# What makes a minibinder better against a Flavobacterium carboxypeptidase regulatory-like domain protein

The target is a carboxypeptidase regulatory-like domain-containing protein from Flavobacterium.

Target sequence: MFSFLFLSAEKTYSQTKTLLGIVSDSLNTPLENANVLAKSLTEKPAIKFAIADNKGRFKIELQKGVPYEISVSYIGYKEQIFKLDGISCPENLNFKL

Starting binder: MSEEFEVVDPEDAEFFYKLFKNLEKALEKLLKKSKLSKKQRQRIMRRAFMALIKEMREYQKKKN

Structure prediction before any mutation:
């Protein structure tokens, strides 16, 4: 009987974890309005978009256990791409452009 | 307060991802020759993205 499979299905209920980040330049000046784009690295990708506030802060709710590609950009700076594997689940990230 | 937006339909997500990236590149290219500061140019970028996000939210509401 496949009762073990039903327990596995219950673990697929969406649980999210908030990723908090800060975007700044090489002088630690906050980059207000920096674009933050998260793309899930799955066969059915989802896109999340965030914009940094006046202190360079952003938050994005990510699905636990799902890998993501995080793209942080600001006009005039080189785009930074950071990949999350879905296992480590960092709570905070700092992006220096 | 930061702004958040999500697209979960995979075909829409791929289209909107490319749209965001292309819009960013196009606006950066056009604004590069302006006398506006980087901060002012990024503010314009934000306003363009927020307008696009608003339309995409309306599209997703009608679809659901």
């Amino acid at each position: 009987m496949f009762s073990f499979l039903f327990l596995s299905a219950e673990k697929t209920y969406s649980q999210t974890k908030t990723l908090l980040g800060i975007v700044s330049d090489s002088l630690n000046t906050p980059l207000e309005n920096a674009n933050v784009l998260a793309k899930s690295l799955t066969e059915k990708p989802a896109i999340k978009f965030a914009i940094a506030d006046n202190k360079g802060r952003f938050k994005i709710e990510l699905q636990k256990g799902v890998p993501y590609e995080i793209s942080v950009s600001y006009i005039g700076y080189k785009e930074q791409i950071f990949k999350l594997d879905g296992i480590s689940c960092p709570e905070n990230l700092n992006f220096k452009l | 307060m930061s702004e958040e937006f999500e697209v979960v339909d995979p075909e829409d997500a791929e289209f909107f991802y490319k749209l965001f990236k292309n819009l960013e590149k196009a606006l950066e290219k056009l604004l590069k020759k302006s006398k506006l500061s980087k901060k002012q140019r990024q503010r314009i970028m934000r306003r363009a993205f927020m307008a696009l996000i608003k339309e995409m939210r309306e599209y997703q509401k009608k679809k659901n």

The structures here are computed models, and whether a mutation helps, hurts or leaves binding alone was also judged by computation, not measured.

## Helix 2 against N33, N35 and I51

The first candidate combines A to V at position 13, Q to E at position 42, R to V at position 46 and F to Y at position 49. With these in place, the binder is predicted to do far worse than the starting design, which stays the reference. Originally, binder A13 sits on target A46 and I47, Q42 and R46 hydrogen-bond around target N33, and F49 packs on target N35 and F49. The mutated model gives no trustworthy contacts for any of the four. One plausible factor is that valine at 46 has no polar side chain to offer N33, but the mutations can't be separated.

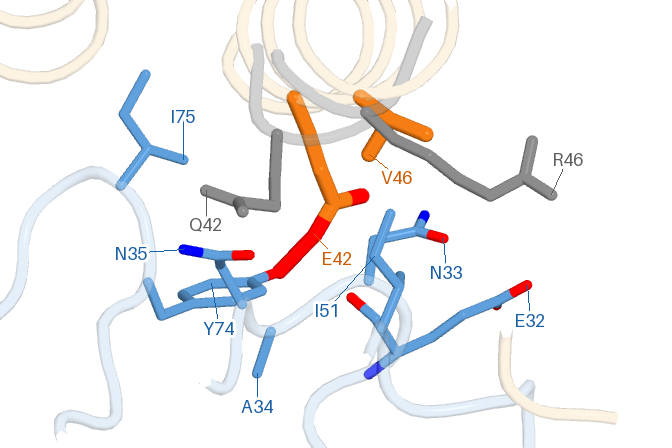
Close-up of Q42E and R46V, with old side chains in gray, new ones in orange and target residues, including N33, I51, Y74 and I75, in blue. In every panel, a dashed line is a polar contact in that particular model; the discussion ignores those that don't recur across predictions.

## Helix 1 over K39 and S73

Next come Y to E at position 17 and E to R at position 24, both on helix 1. Looking at the pair, the computed verdict is favorable, and this becomes the best design so far. Y17 lay across target L37, K39 and I47; E17 gives up the two greasy contacts and forms a salt bridge with K39. R24 keeps the hydrogen bond to target S73 that E24 had and adds one to N35. Binder E14 loses its own bridge to K39 in the exchange. Opposite charges at 17 and K39 probably help, though R24 may deserve some of the credit.

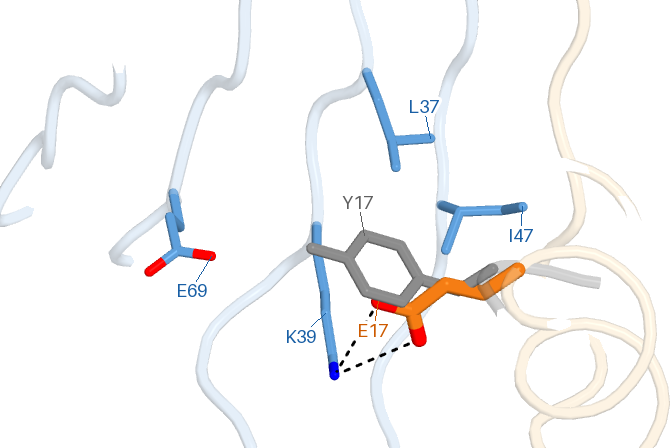
Close-up of Y17E, with target residues L37, K39, I47 and E69 drawn.

## The N-terminal strand and loop

The next candidate carries a single mutation, F to L at position 5 in strand 1. It is predicted to outperform the best design so far and replaces it. Position 5 pairs backbone to backbone with target F49, and that pairing is the same with either side chain. The visible change is at binder M1, which now rests on target R57, F58 and K59. The contacts at position 5 itself don't explain the gain.

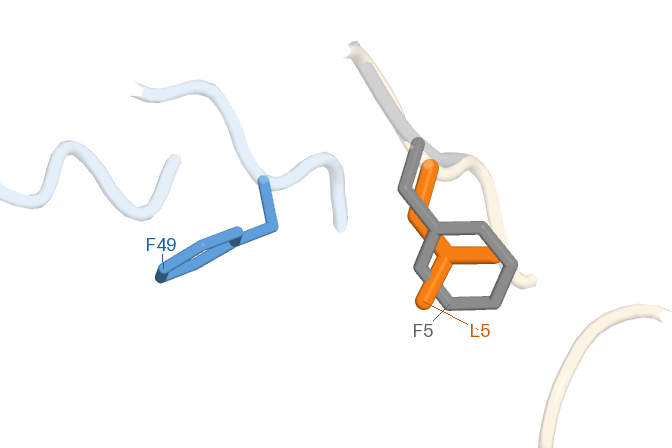
Close-up of F5L beside target F49.

Now S to A at position 2 and E to D at position 28. Bearing both, the binder is expected to bind the target much more weakly, so neither is kept. S2 only grazed target A50 and K59, and A2 only grazes I51. On helix 1, E28 packed on target I75, while D28 has just a faint contact with I75 and G76. Aspartate is shorter than glutamate, which may be why it reaches I75 less well, but the model can't say which mutation does the damage.

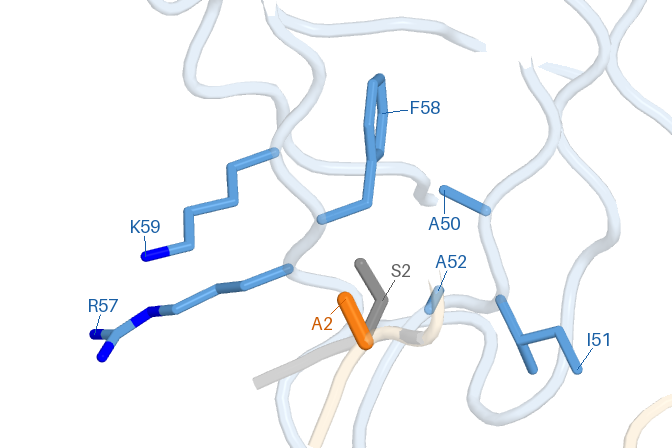
Close-up of S2A, with target residues including I51, F58 and K59 drawn.

This candidate has four mutations: M to S at position 1, S to M at position 2, E to D at position 6 and R to K at position 41. With them in place, the binder appears, by prediction, to outbind the best design so far, and all four are carried forward. The methionine effectively moves one place along: S1 makes little contact, while M2 packs on target D53, R57 and F58. D6 still lies against target K48 and now forms a salt bridge with it, a sensible match of opposite charges. K41 loses the steady contact R41 had with I75. Binder F16 also settles on target I47 and F49. The gain belongs to the group, not to any one member.

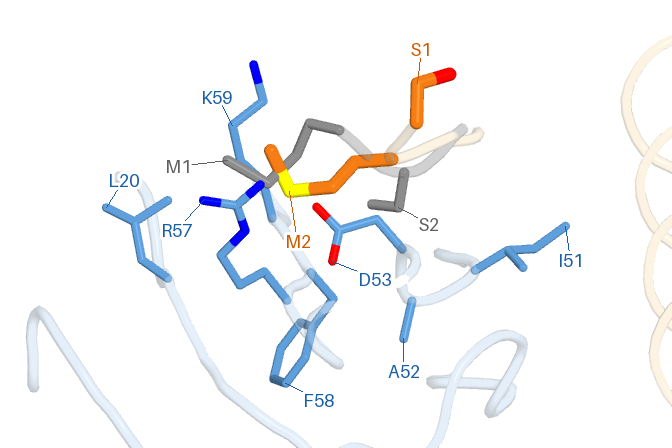
Close-up of M1S and S2M, with target residues including D53, R57, F58 and K59 drawn.

Next, V to R at position 7 and Q to W at position 42. The computed verdict is strongly unfavorable, and the best design so far is unchanged. V7 paired its backbone with target I47; R7 pairs with P45 instead, and the whole binder shifts on the target. Binder E3 takes over the pairing with F49 that L5 had, and E4 replaces D6 as the partner of K48. At 42, tryptophan packs on target N33 but loses glutamine's hydrogen bond to Y74. Putting a bulky, charged arginine where a small greasy valine sat could well disturb the strand, though W42 may share the blame.

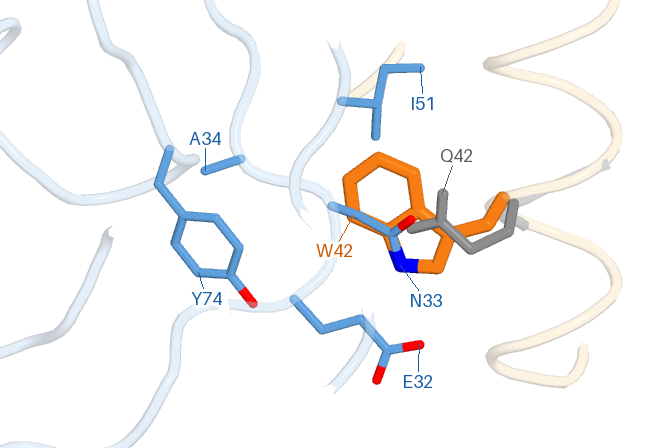
Close-up of Q42W, with the old binder laid onto the new pose and target residues including N33, I51 and Y74 drawn.

## Position 24 and the S73 to I75 loop

Here R to Y at position 24 comes with K to H at position 38. This candidate is predicted to underperform the best design so far, and it is dropped. Locally it looks busy: Y24 packs on target N35, S73 and Y74 and hydrogen-bonds to the backbone of Y74 and I75, while H38 gains a hydrogen bond to Y74. Meanwhile binder F16 lets go of target I47 and F49. Tyrosine lacks arginine's positive charge, which may matter with the acidic E79 on the same target loop. More contacts at the mutated site don't guarantee a better prediction.

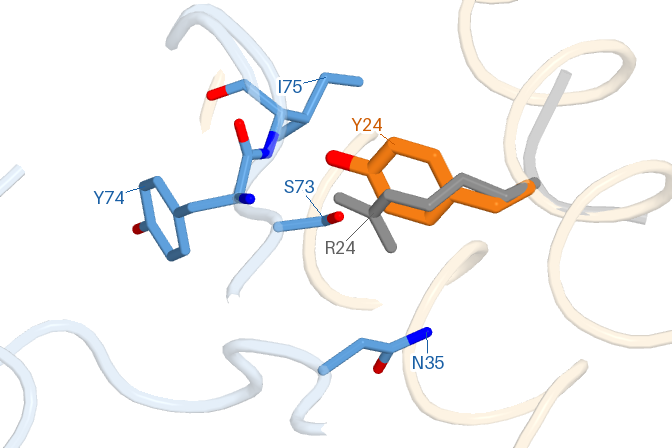
Close-up of R24Y, with target residues N35, S73, Y74 and I75 drawn.

## Strand 1 beside F49 and K48

Back on the strand, L to H at position 5 is tried alone. Bearing it, the binder is predicted to bind the target less strongly, so L5 stays. The backbone pairing with target F49 survives, but binder F16 loses its packing on I47 and F49, and A13 loses A46. Histidine is more polar than leucine, which may suit this greasy neighborhood poorly.

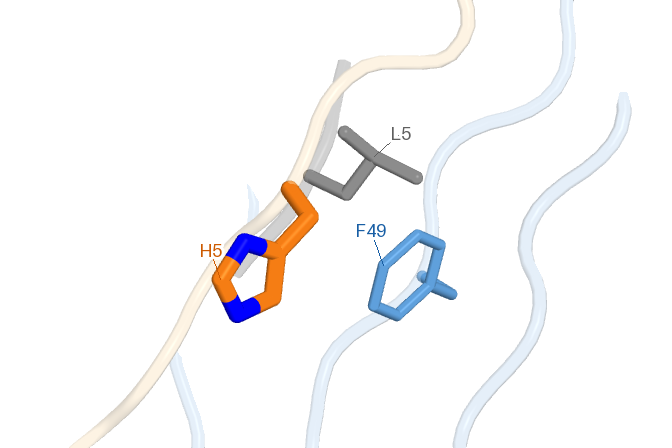
Close-up of L5H beside target F49.

The next candidate pairs D to F at position 6 with V to E at position 8. With both in place, the binder is predicted to beat the best design so far, and it takes over that role. F6 still packs on target K48 but gives up D6's salt bridge; binder E3 now packs on K48 too. E8, like V8 before it, only brushes the target, near P45 and A46. An acidic side chain may be welcome in a stretch containing lysines K44 and K48, but this candidate alone can't divide the credit.

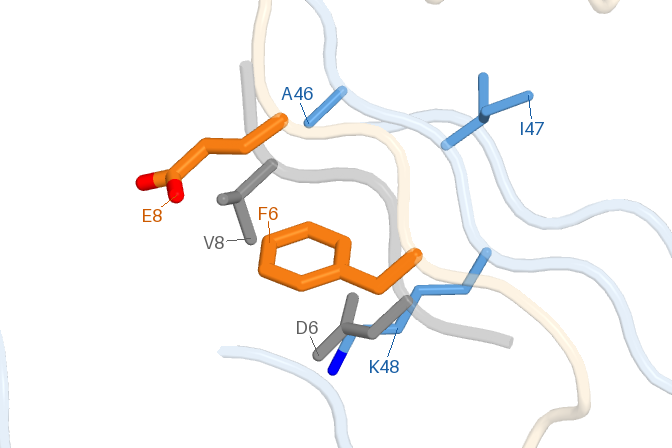
Close-up of D6F and V8E, with target residues A46, I47 and K48 drawn.

Now L to R at position 5 and F to M at position 6. The computed verdict is clearly unfavorable, by a large margin, and both mutations are discarded. M6 still packs on target K48, but R5 loses the backbone pairing with F49 and barely meets it. Binder E3 also loses its contacts with K48 and K59. A positive charge at 5, close to K48, is a likely problem, though M6 isn't cleared.

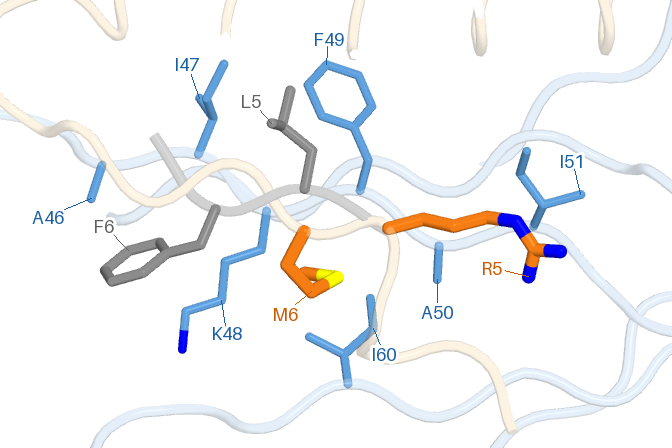
Close-up of L5R and F6M, with target residues including K48, F49 and A50 drawn.

## The N-terminus, helix 1 and helix 2 together

This candidate has M to F at position 2 and L to H at position 31. It is predicted to fall far short of the best design so far, which remains in place. M2 packed on target K59 and E61; F2 moves to R57, F58 and K59. H31 still touches I75, as L31 did, but binder R24 loses its salt bridge with target E79. Histidine is a more polar partner for I75 than leucine, a possible cost, yet the phenylalanine could be equally responsible.

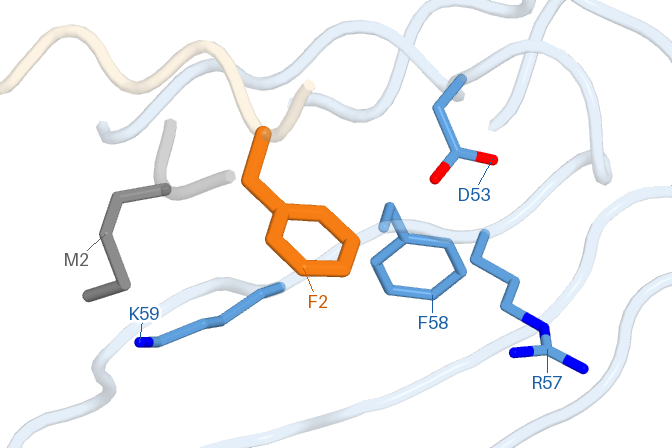
Close-up of M2F, with the old binder laid onto the new pose and target residues D53, R57, F58 and K59 drawn.

R to N at position 24 and F to S at position 49 come next. Bearing both, the binder is expected to bind much less strongly, and neither is kept. R24 packed on target S73 and bridged to E79; N24 only grazes N35. Binder F49 packed on N35, and S49 hardly reaches it. Both replacements are smaller and neither carries a charge, so lost reach at both sites is a fair inference.

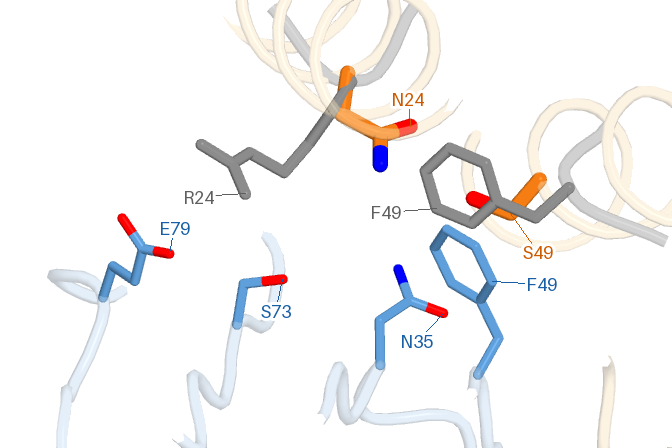
Close-up of R24N and F49S, with target residues N35, F49, S73 and E79 drawn.

Now a single mutation, F to D at position 6. With it in place, the binder is predicted to match the best design so far, which is retained. D6 regains the salt bridge with target K48, while binder E3 loses its own bridge there, so one acid may simply stand in for the other. There is a useful comparison here: this candidate keeps E8, and its forerunner with D6 and V8 was predicted to be weaker. That points to V8E as the source of the earlier gain.

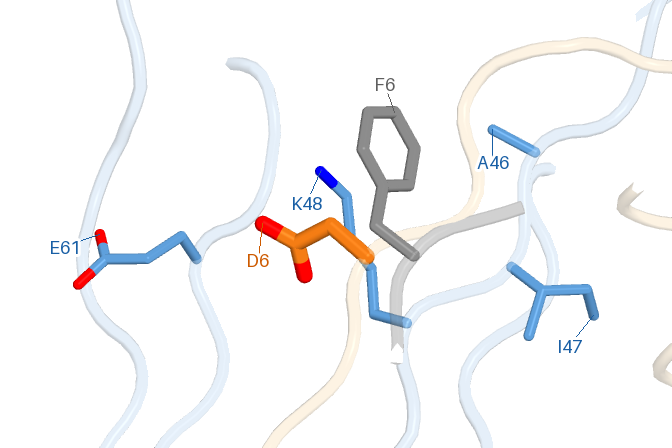
Close-up of F6D, with target residues A46, I47, K48 and E61 drawn.

M to L at position 45 on helix 2 is also tried alone. The computed verdict is neutral, and the methionine stays. Either side chain packs on target I75. Both are greasy and similar in size, which fits the unchanged prediction.

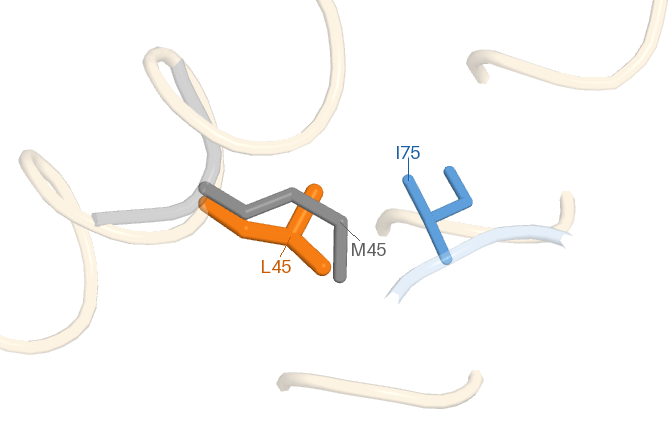
Close-up of M45L beside target I75.

## Strand pairing and the loop near E79

This candidate carries E to T at position 4 and R to E at position 24. It is predicted to underperform the best design so far by a wide margin, and it goes no further. E4 paired its backbone with target F49; T4 only skims F49 and A50. E24 hydrogen-bonds to S73 but can't bridge to E79, a job binder K21 takes up. Placing a negative charge near E79 is probably unhelpful, though the lost strand pairing may matter as much.

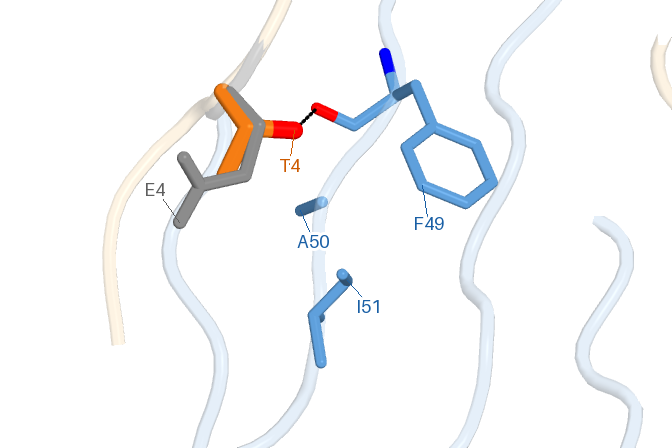
Close-up of E4T, with target residues F49, A50 and I51 drawn.

K to F at position 41 is a lone mutation on helix 2. Bearing it, the binder is predicted to bind less strongly, so K41 stays. F41 packs on target I75 just as K41 did, and binder R24 and L27 join it there. Binder E3 loses contacts with K48 and K59, but the same losses accompany the neutral F6D, so they are a weak explanation. The contacts leave this one open.

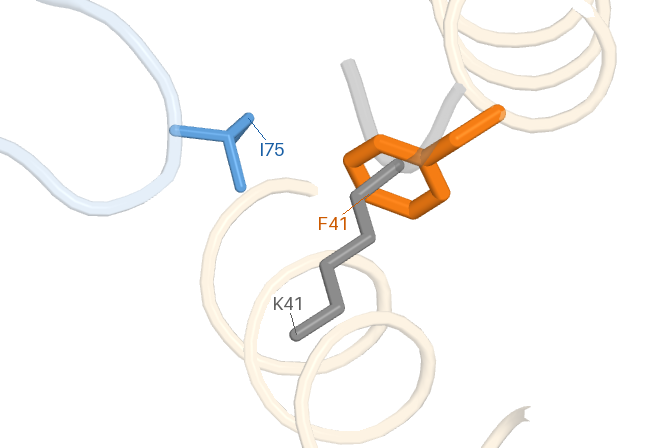
Close-up of K41F beside target I75.

## The binder's first residue

Four mutations come together here: S to Y at position 1, P to W at position 10, K to H at position 38 and M to T at position 50. With them in place, the binder is predicted to do far worse than the best design so far, which stands. Y1 packs on target L20, R57, F58 and K59, where S1 made only slight contact. W10 covers K44 and P45, and H38 gains Y74. T50, however, barely touches I51, where M50 packed. Threonine is smaller and more polar than methionine, a plausible loss, but no single culprit can be named.

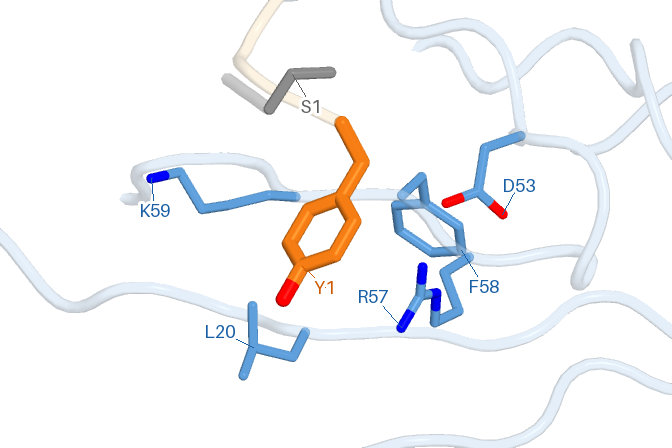
Close-up of S1Y, with target residues including L20, R57, F58 and K59 drawn.

Finally, S to M at position 1, alone. The computed verdict is strongly unfavorable, and S1 is kept. Both residues only skim target K59, and the one notable change is binder F49 gaining contact with target F49. Nothing in these contacts accounts for so large a drop.

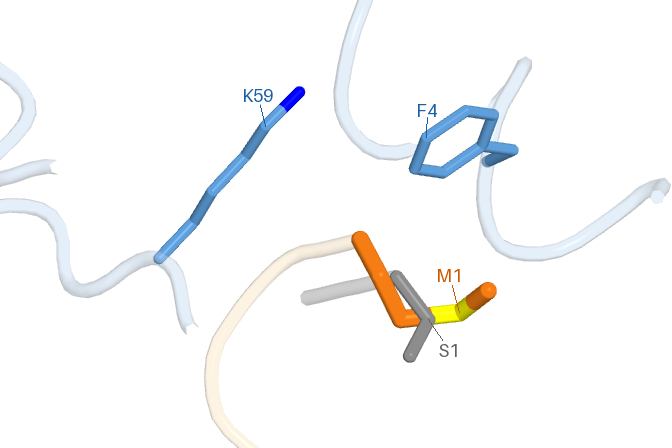
Close-up of S1M, with target residues F4 and K59 drawn.

The overall best is therefore the candidate that brought in F6 and E8, on top of S1, M2, L5, E17, R24 and K41. It is predicted to bind far better than the starting design.

Final binder: SMEELFVEDPEDAEFFEKLFKNLRKALEKLLKKSKLSKKQKQRIMRRAFMALIKEMREYQKKKN

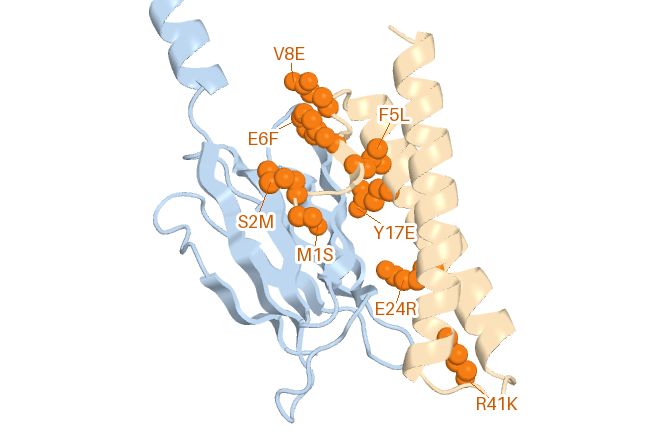
The whole final complex, with the target in pale blue, the binder in pale orange and the side chains that differ from the start as orange spheres.

## What this target wants from a binder

The predictions favor a strand that pairs cleanly with the target's I47 to F49 edge. Keep position 5 greasy: leucine is favored over phenylalanine and histidine, and arginine fares badly in a pair. Position 6 tolerates phenylalanine or aspartate against K48, and glutamate at 8 looks helpful. Avoid arginine at 7 and threonine at 4, with the caution that each was tested alongside another mutation.

On helix 1, glutamate at 17 suits K39, and arginine at 24 suits S73 and E79. Tyrosine, asparagine and glutamate at 24 all appear in weaker candidates, though never alone. On helix 2, a greasy residue at 45 serves I75, and both methionine and leucine work. Lysine at 41 is favored over phenylalanine. Keeping Q42 and R46 near N33, F49 near N35 and M50 on I51 is the cautious choice, since changes there were only seen in groups that did worse.

At the N-terminus, serine at 1 followed by methionine at 2 is favored. Methionine at both positions is predicted to be costly, for reasons the contacts don't show.